Student: Which surface of the target does this binder cover?

Tutor: It covers a mostly helical face of a PRD domain-containing protein from Leuconostoc mesenteroides, where nonpolar side chains mix with polar and charged ones. All the structures we discuss, and every gain, loss or lack of change, are computed estimates rather than measurements.

Student: The target's sequence is: MTQLIESALTLIRHDLLPDIDSSNLNYQRLIVHLRFFVDRLLDESHIQKGENSFDNVMSQHLSESLQKRYTSSYQCAQRVINYFEKQTKQKTGVNEQVYLTMHLQRIVDSSI

The starting design, an 82-residue minibinder, is: MSEREEIREAIRELAKALGSSEEERLKAIRKLLKAKRENPEVYEEVVKDIVDDDIPNKDLFLAIEQADFVEEILKIFKFKNQ

A model of the two together, with the target as the first chain:
């Protein structure tokens, strides 16, 4: 649980955001997102209401657009997701890639 | 009624709508995004209150996530706002 999140944050700091300020609201939002994301991956026995999502076709187009527009954040999100999938042996949907990329990019945009 | 209370109510309405039809969710999202555009600093204060909780309310947080997701889609695809 905590180890998964700490490892993800280490990946993020190494790959994208070495100087994250812990008081940054967008960093706090990222932490909460990661906690809920890991909960979704580990708690298969509980069916979560209010699932994803917008139309899967729209999500794929958005993901492709985010990959072009926010390449570094997208690649970092992909590494975190690959790590989580290996550790939990769960697959994630394209919406998780989109959400995490947006969270990372918000921090990138507020860091300068 | 304050801008903060309006934004909180819009978030709560979207959280309730998450279990509803796509049309109802999008309507609630449009209402929240309008309030965000009108008062972006107040919106950030409300978001900060939600995330600073020791145990953040999952439904309120998911509502904010859904609204941000739709907002990014609108920027990328330039959909008409109806």
């Amino acid at each position: 649980m905590t180890q998964l999140i700490e490892s993800a944050l280490t990946l993020i700091r190494h790959d994208l955001l070495p100087d994250i300020d812990s008081s940054n609201l967008n960093y706090q939002r990222l932490i909460v997102h990661l906690r809920f994301f890991v909960d979704r991956l580990l708690d298969e026995s509980h069916i979560q209401k209010g699932e994803n999502s917008f139309d899967n076709v729209m999500s794929q187009h958005l993901s492709e657009s985010l990959q072009k527009r926010y390449t570094s954040s997208y690649q970092c999100a992909q590494r975190v997701i690959n790590y989580f999938e290996k550790q939990t042996k769960q697959k994630t949907g394209v919406n998780e890639q989109v959400y995490l990329t947006m969270h990372l990019q918000r921090i990138v945009d507020s860091s300068i | 009624m304050s801008e903060r209370e309006e934004i909180r109510e819009a978030i709560r309405e979207l959280a309730k709508a998450l279990g509803s039809s796509e049309e109802e969710r999008l309507k609630a999202i449009r209402k929240l995004l309008k309030a965000k555009r009108e008062n972006p600093e107040v919106y950030e204060e409300v978001v900060k209150d939600i995330v600073d909780d020791d145990i953040p309310n999952k439904d309120l947080f998911l509502a904010i996530e859904q609204a941000d997701f739709v907002e990014e889609i609108l920027k990328i695809f330039k959909f008409k706002n109806q």

What does Phe61Tyr do in the binder's fourth helix?

Tutor: It is predicted to leave binding about the same. Either ring rests against the target's Val32, His33 and Phe36, and tyrosine adds a hydrogen bond to His33. Binder Glu65 gains salt bridges to target Arg29 and Arg106, while binder Asp68 loses Arg106. The starting design remains the current lead.

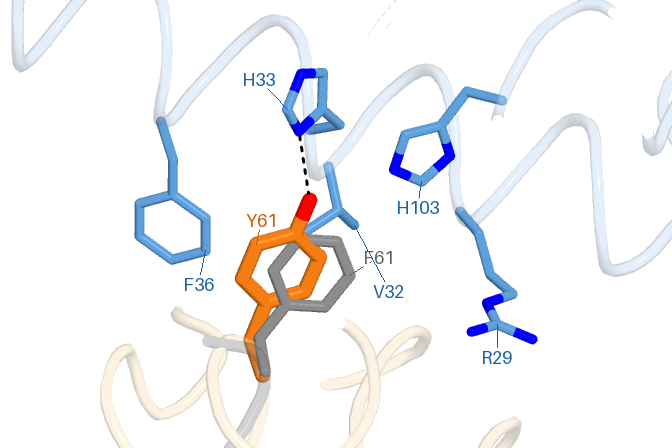
Phe61Tyr, with the old side chain gray, the new one orange, and target residues including Val32, His33 and Phe36 blue. Only one of the repeated predictions is pictured each time, with dashes for its possible hydrogen bonds; the text goes by what most predictions agree on, which may be fewer bonds.

Student: What about Val47Phe in the third helix?

Tutor: That replacement is predicted to impair binding severely. Valine sits against the target's Leu25 and Arg29, whereas the variant cannot be placed reliably. There may be too little room for a ring.

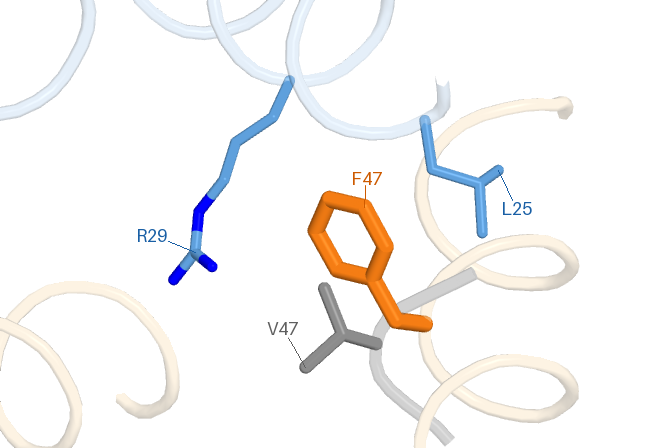
Val47Phe beside target Leu25 and Arg29.

Student: And Phe69Met in the fourth helix?

Tutor: It is predicted to improve binding, and this variant becomes the current lead. Methionine keeps phenylalanine's contacts with target Leu62, Val98 and Tyr99 but gives up Phe54 and Met102. The contacts alone don't explain the gain, though a flexible chain may fit this nonpolar patch more comfortably.

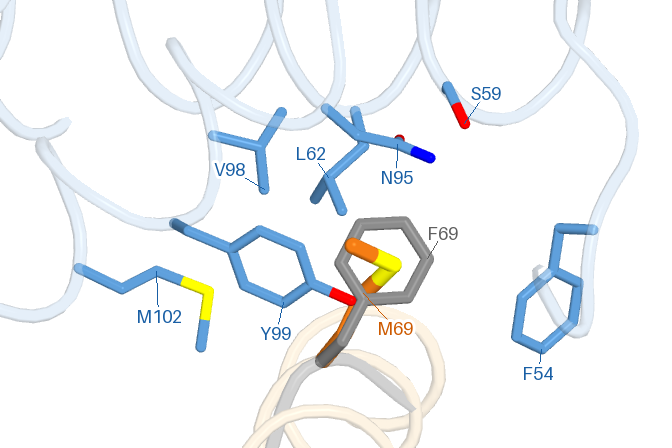
Phe69Met among target Phe54, Leu62, Val98, Tyr99 and Met102.

Student: How does Glu22Asp in the second helix fare with Glu65Tyr in the fourth?

Tutor: Together they are predicted to impair binding greatly, and no dependable pose emerges. In the current lead, Glu22 has no steady partner, while Glu65 hydrogen-bonds to target His33 and His103 and leans on Tyr99. Losing those bonds is a plausible cause, but the two effects can't be separated.

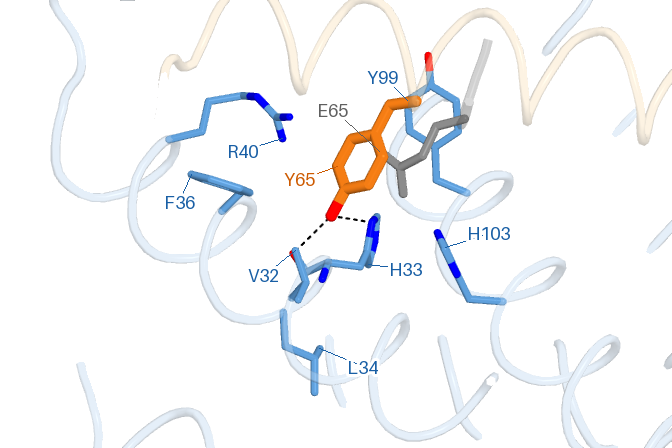
Glu65Tyr near target His33, Tyr99 and His103.

Student: What happens with Asp68Lys and Ile73Lys, both in the fourth helix?

Tutor: The pair is predicted to impair binding sharply, leaving the binder's placement uncertain. Asp68 forms salt bridges with target Arg29 and Arg106, and Ile73 nestles against target Phe54, Met58 and Leu62. One lysine would face like charges and the other a greasy patch, so either could be responsible.

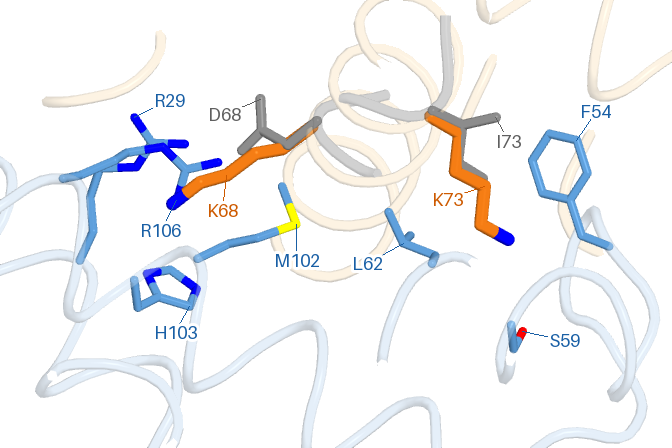
Asp68Lys and Ile73Lys laid onto the earlier design's pose, near target Arg29, Phe54, Leu62 and Arg106.

Student: And Phe61Leu with Lys75Glu, in that same helix?

Tutor: This variant is predicted to impair binding heavily. Leucine keeps target Phe36 but loses Val32 and His33, although binder Val51 picks up target Gln28. Position 75 merely grazes the target, at Tyr70 before and Arg69 after. I suspect the missing ring, but the charge reversal may contribute.

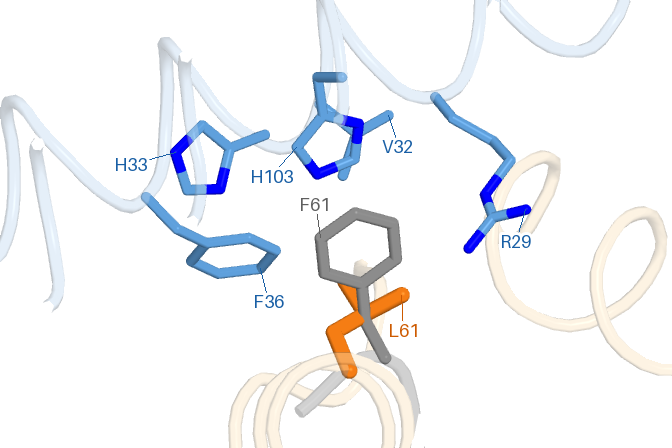
Phe61Leu facing target Val32, His33 and Phe36.

Student: What does Val51Ser do in the third helix?

Tutor: Serine is predicted to impair binding. Valine lies against target Arg29 and Val32, whereas serine holds no steady contact and the binder sits differently. A compact nonpolar side chain may help seat this helix.

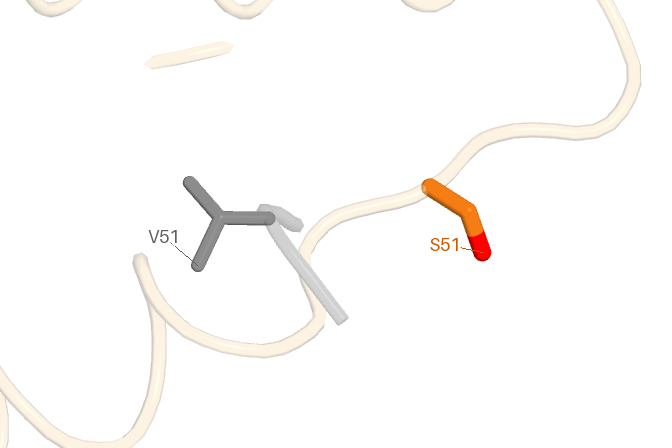
Val51Ser, with the old binder laid onto the variant's pose.

Student: How about Leu62Met in the fourth helix?

Tutor: Predicted binding hardly changes. Leucine only brushes target Arg40, and methionine brushes both Arg40 and Tyr99, suggesting a peripheral position. Binder Gln66 loses its hydrogen bond to target Tyr99. The current lead still carries only Phe69Met.

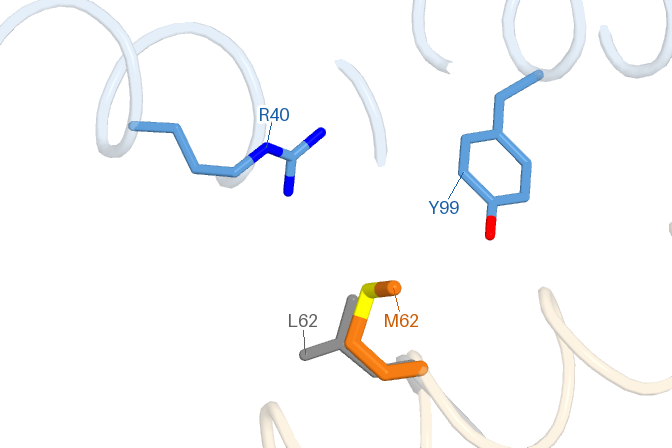
Leu62Met near target Arg40 and Tyr99.

Student: What comes of Asp68Glu with Ile73Phe in that helix?

Tutor: They are predicted to improve binding, and both join Phe69Met in the current lead. The longer acid keeps the salt bridges to target Arg29 and Arg106. The ring retains target Met58 and Leu62 but lacks isoleucine's contact with Phe54. Binder Met69 now reaches target Met102, while binder Gln66 loses its bond to target Tyr99 and binder Phe77 leaves target Met58. This variant alone can't apportion the credit.

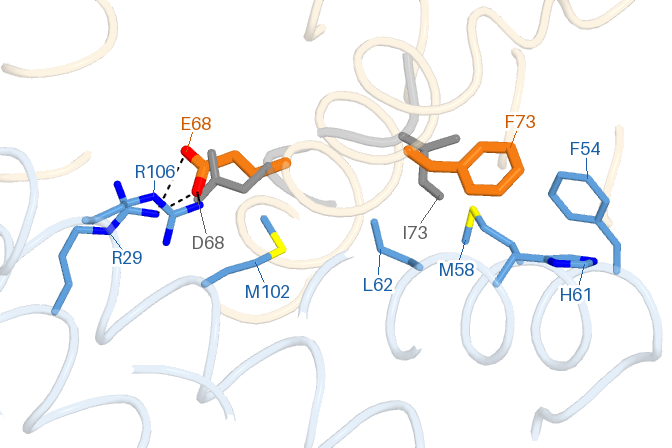
Asp68Glu and Ile73Phe with target Arg29, Met58, Leu62 and Arg106.

Student: And Val51Met in the third helix?

Tutor: It is predicted to impair binding. Methionine keeps valine's present contacts with target Leu25, Gln28 and Arg29 and adds Val32. Binder Glu44 gains a salt bridge to target Arg29, but binder Glu68 loses its bridge to target Arg106. The extra length may disturb the fit nearby.

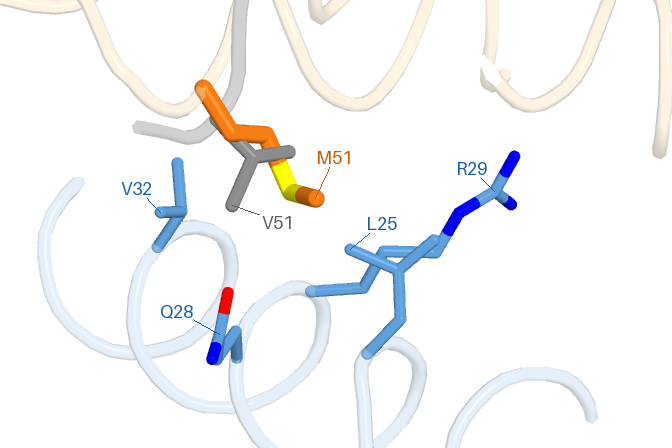
Val51Met among target Leu25, Gln28, Arg29 and Val32.

Student: What if Phe73Ile restores the fourth helix's original isoleucine?

Tutor: Going back is predicted to impair binding, so phenylalanine contributes, at least alongside binder Glu68. Both side chains touch target Met58 and Leu62. With isoleucine, binder Glu72 shifts from target Met102 to Leu62, and binder Phe77 from target His61 to Met58. The ring perhaps fills this patch more fully.

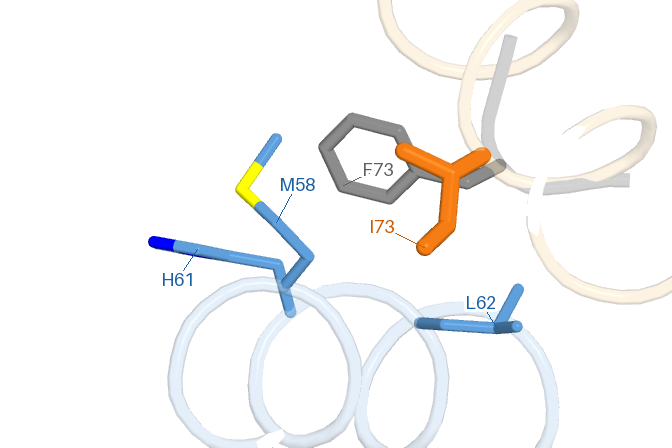
Phe73Ile beside target Met58, His61 and Leu62.

Student: How does Gln66Arg fare in the same helix?

Tutor: The predicted effect on binding is neutral, so glutamine stays. It scarcely reaches target Tyr99, whereas arginine hydrogen-bonds to that residue and forms a salt bridge with target Asp55. The cost of shedding water may offset these new bonds.

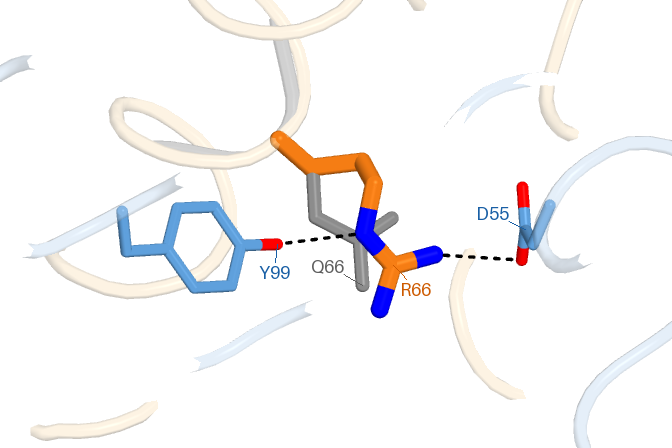
Gln66Arg with target Asp55 and Tyr99.

Student: And Glu65Asp, next door?

Tutor: Shortening this acid is predicted to impair binding. Both versions hydrogen-bond to target His33 and His103 and rest on Tyr99, so the contacts don't explain it. Glutamate's reach may allow better geometry.

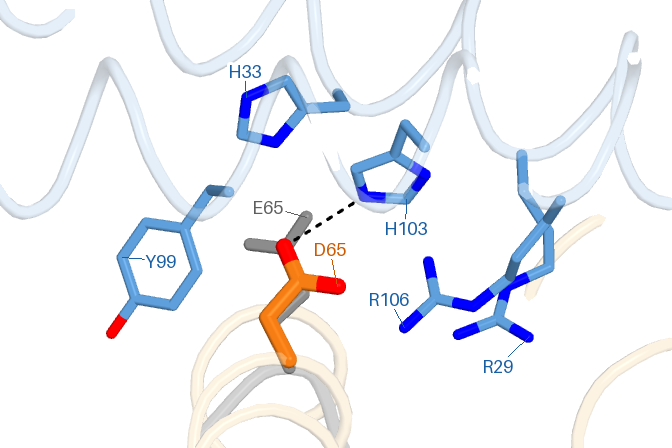
Glu65Asp near target His33, Tyr99 and His103.

Student: What about Arg25Leu in the second helix?

Tutor: Binding is predicted to stay much the same, and the current lead stands. A salt bridge to target Asp55 gives way to nonpolar contact with Phe54. Binder Met69 also meets target Asp55, and binder Glu72 hydrogen-bonds to target Tyr70. The gains and loss may cancel.

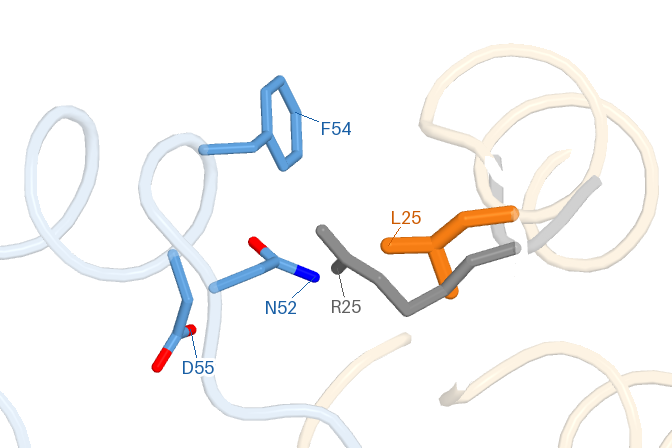
Arg25Leu beside target Asn52, Phe54 and Asp55.

Student: What does Glu65Arg do in the fourth helix?

Tutor: It is predicted to impair binding severely. Arginine still touches target Tyr99 and finds a salt bridge with Glu96, but it loses the bonds to target His33 and His103 and brings positive charge close to target Arg40. This site seems to suit glutamate in both charge and length.

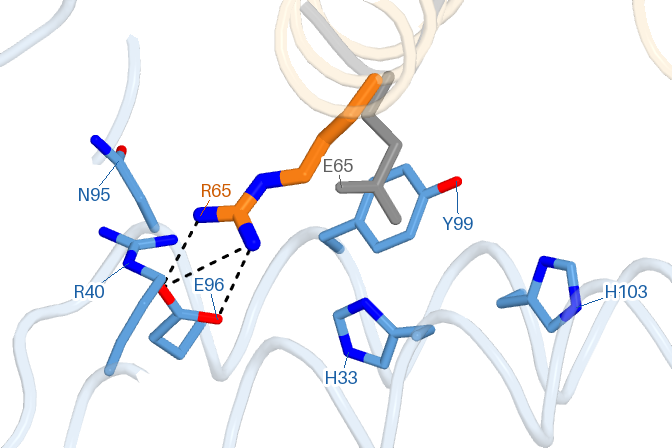
Glu65Arg among target His33, Arg40, Glu96, Tyr99 and His103.

Student: And Glu44Arg in the third helix with Phe61Leu in the fourth?

Tutor: The combination is predicted to impair binding. Arginine settles against target Leu25, which glutamate only skims. Leucine again keeps target Phe36 while losing Val32 and His33. Binder Glu65 adds packing against target His103, and binder Met69 loses target Met102. Both Leu61 variants suggest that the ring matters, though neither isolates it.

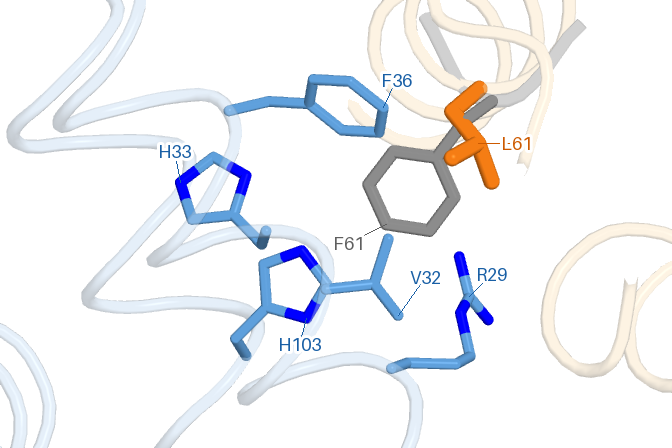
Phe61Leu with target Arg29, Val32, His33 and Phe36.

Student: What if Arg25Leu comes with Phe77Tyr in the fourth helix?

Tutor: Little change in binding is predicted, and neither is kept. Position 25 again trades target Asp55 for Phe54. Phenylalanine lies against target His61, Leu62 and Ser65, whereas tyrosine hydrogen-bonds to Ser65 and the backbone of His61. Binder Gln66 also bonds to target Asp55. Polar contacts may roughly make up for the lost packing.

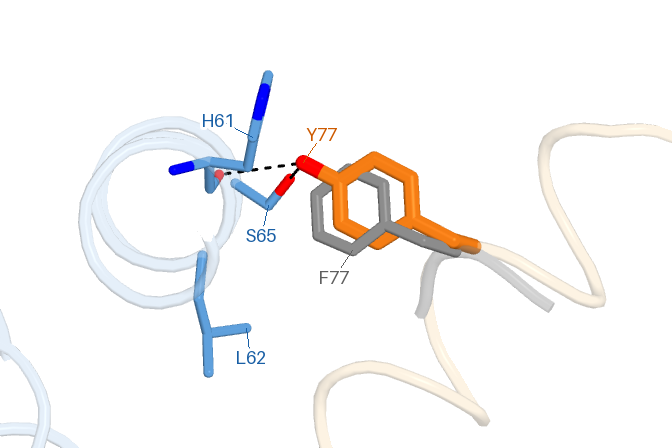
Phe77Tyr beside target His61, Leu62 and Ser65.

Student: How about Pro56Val, in the loop before the fourth helix?

Tutor: It is predicted to make little difference to binding, so proline stays. Both residues cover target Val32 and Phe36, suggesting that either small nonpolar side chain serves, although binder Val51 loses contact with target Arg29.

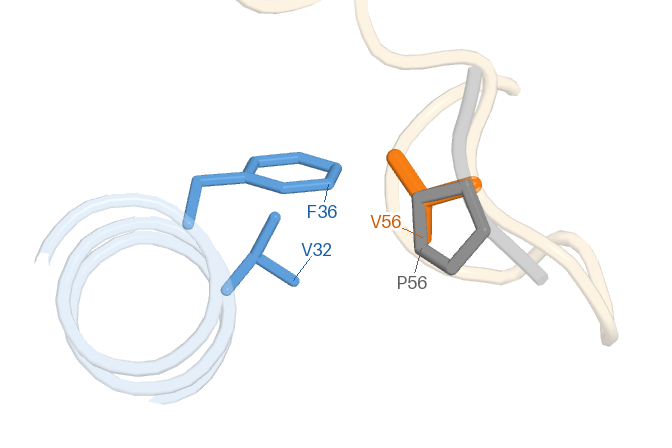
Pro56Val next to target Val32 and Phe36.

Student: And Glu22Tyr in the second helix with Lys48Pro in the third?

Tutor: These replacements are predicted to impair binding greatly. Position 22 touches target Phe54 either way, but binder Leu26 loses that contact, and proline gives up lysine's contact with target Leu25. Proline lacks the backbone hydrogen that helices use for bonding and may distort this one, though tyrosine could share the blame.

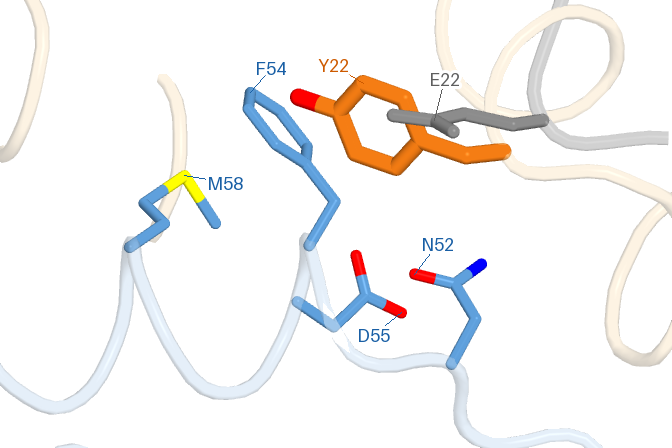
Glu22Tyr near target Asn52, Phe54, Asp55 and Met58.

Student: Which design comes out best overall?

Tutor: The one carrying Asp68Glu, Phe69Met and Ile73Phe. Together they are predicted to improve binding greatly over the start, and the interface is modelled with confidence. Its sequence is: MSEREEIREAIRELAKALGSSEEERLKAIRKLLKAKRENPEVYEEVVKDIVDDDIPNKDLFLAIEQAEMVEEFLKIFKFKNQ

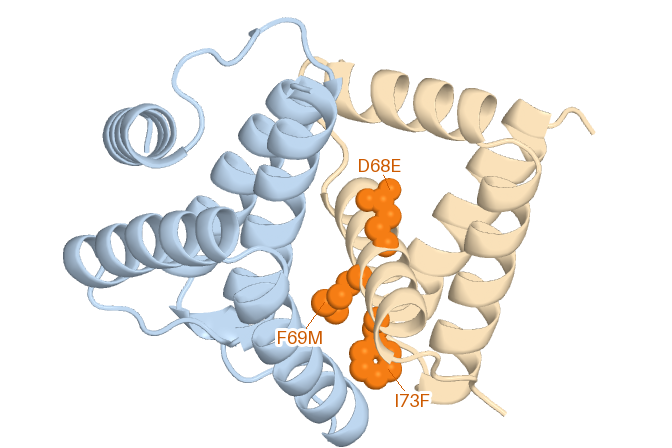
The whole final complex, with the target pale blue, the binder pale orange, and Asp68Glu, Phe69Met and Ile73Phe as orange spheres.

Student: So what does this target want from a binder?

Tutor: The predictions favor a fourth helix that combines acids with nonpolar packing. Glutamate at binder position 65 bonds to target His33 and His103, and an acid at 68 pairs with target Arg29 and Arg106. An aromatic ring at 61 spans target Val32, His33 and Phe36. Methionine at 69 suits target Val98, Tyr99 and Met102, and phenylalanine at 73 suits target Met58 and Leu62. In the third helix, compact valines at 47 and 51 are favored around target Arg29. Binder positions 25, 56, 62, 66 and 77 accept the alternatives tried without predicted gain, even where new bonds appear.

The predictions argue against a bulky ring at binder position 47, a small polar or longer side chain at 51, and a shorter or positive one at 65. Less certainly, because the evidence comes from paired replacements, they also discourage leucine at 61, tyrosine at 65, lysine at 68 or 73, and proline within the third helix.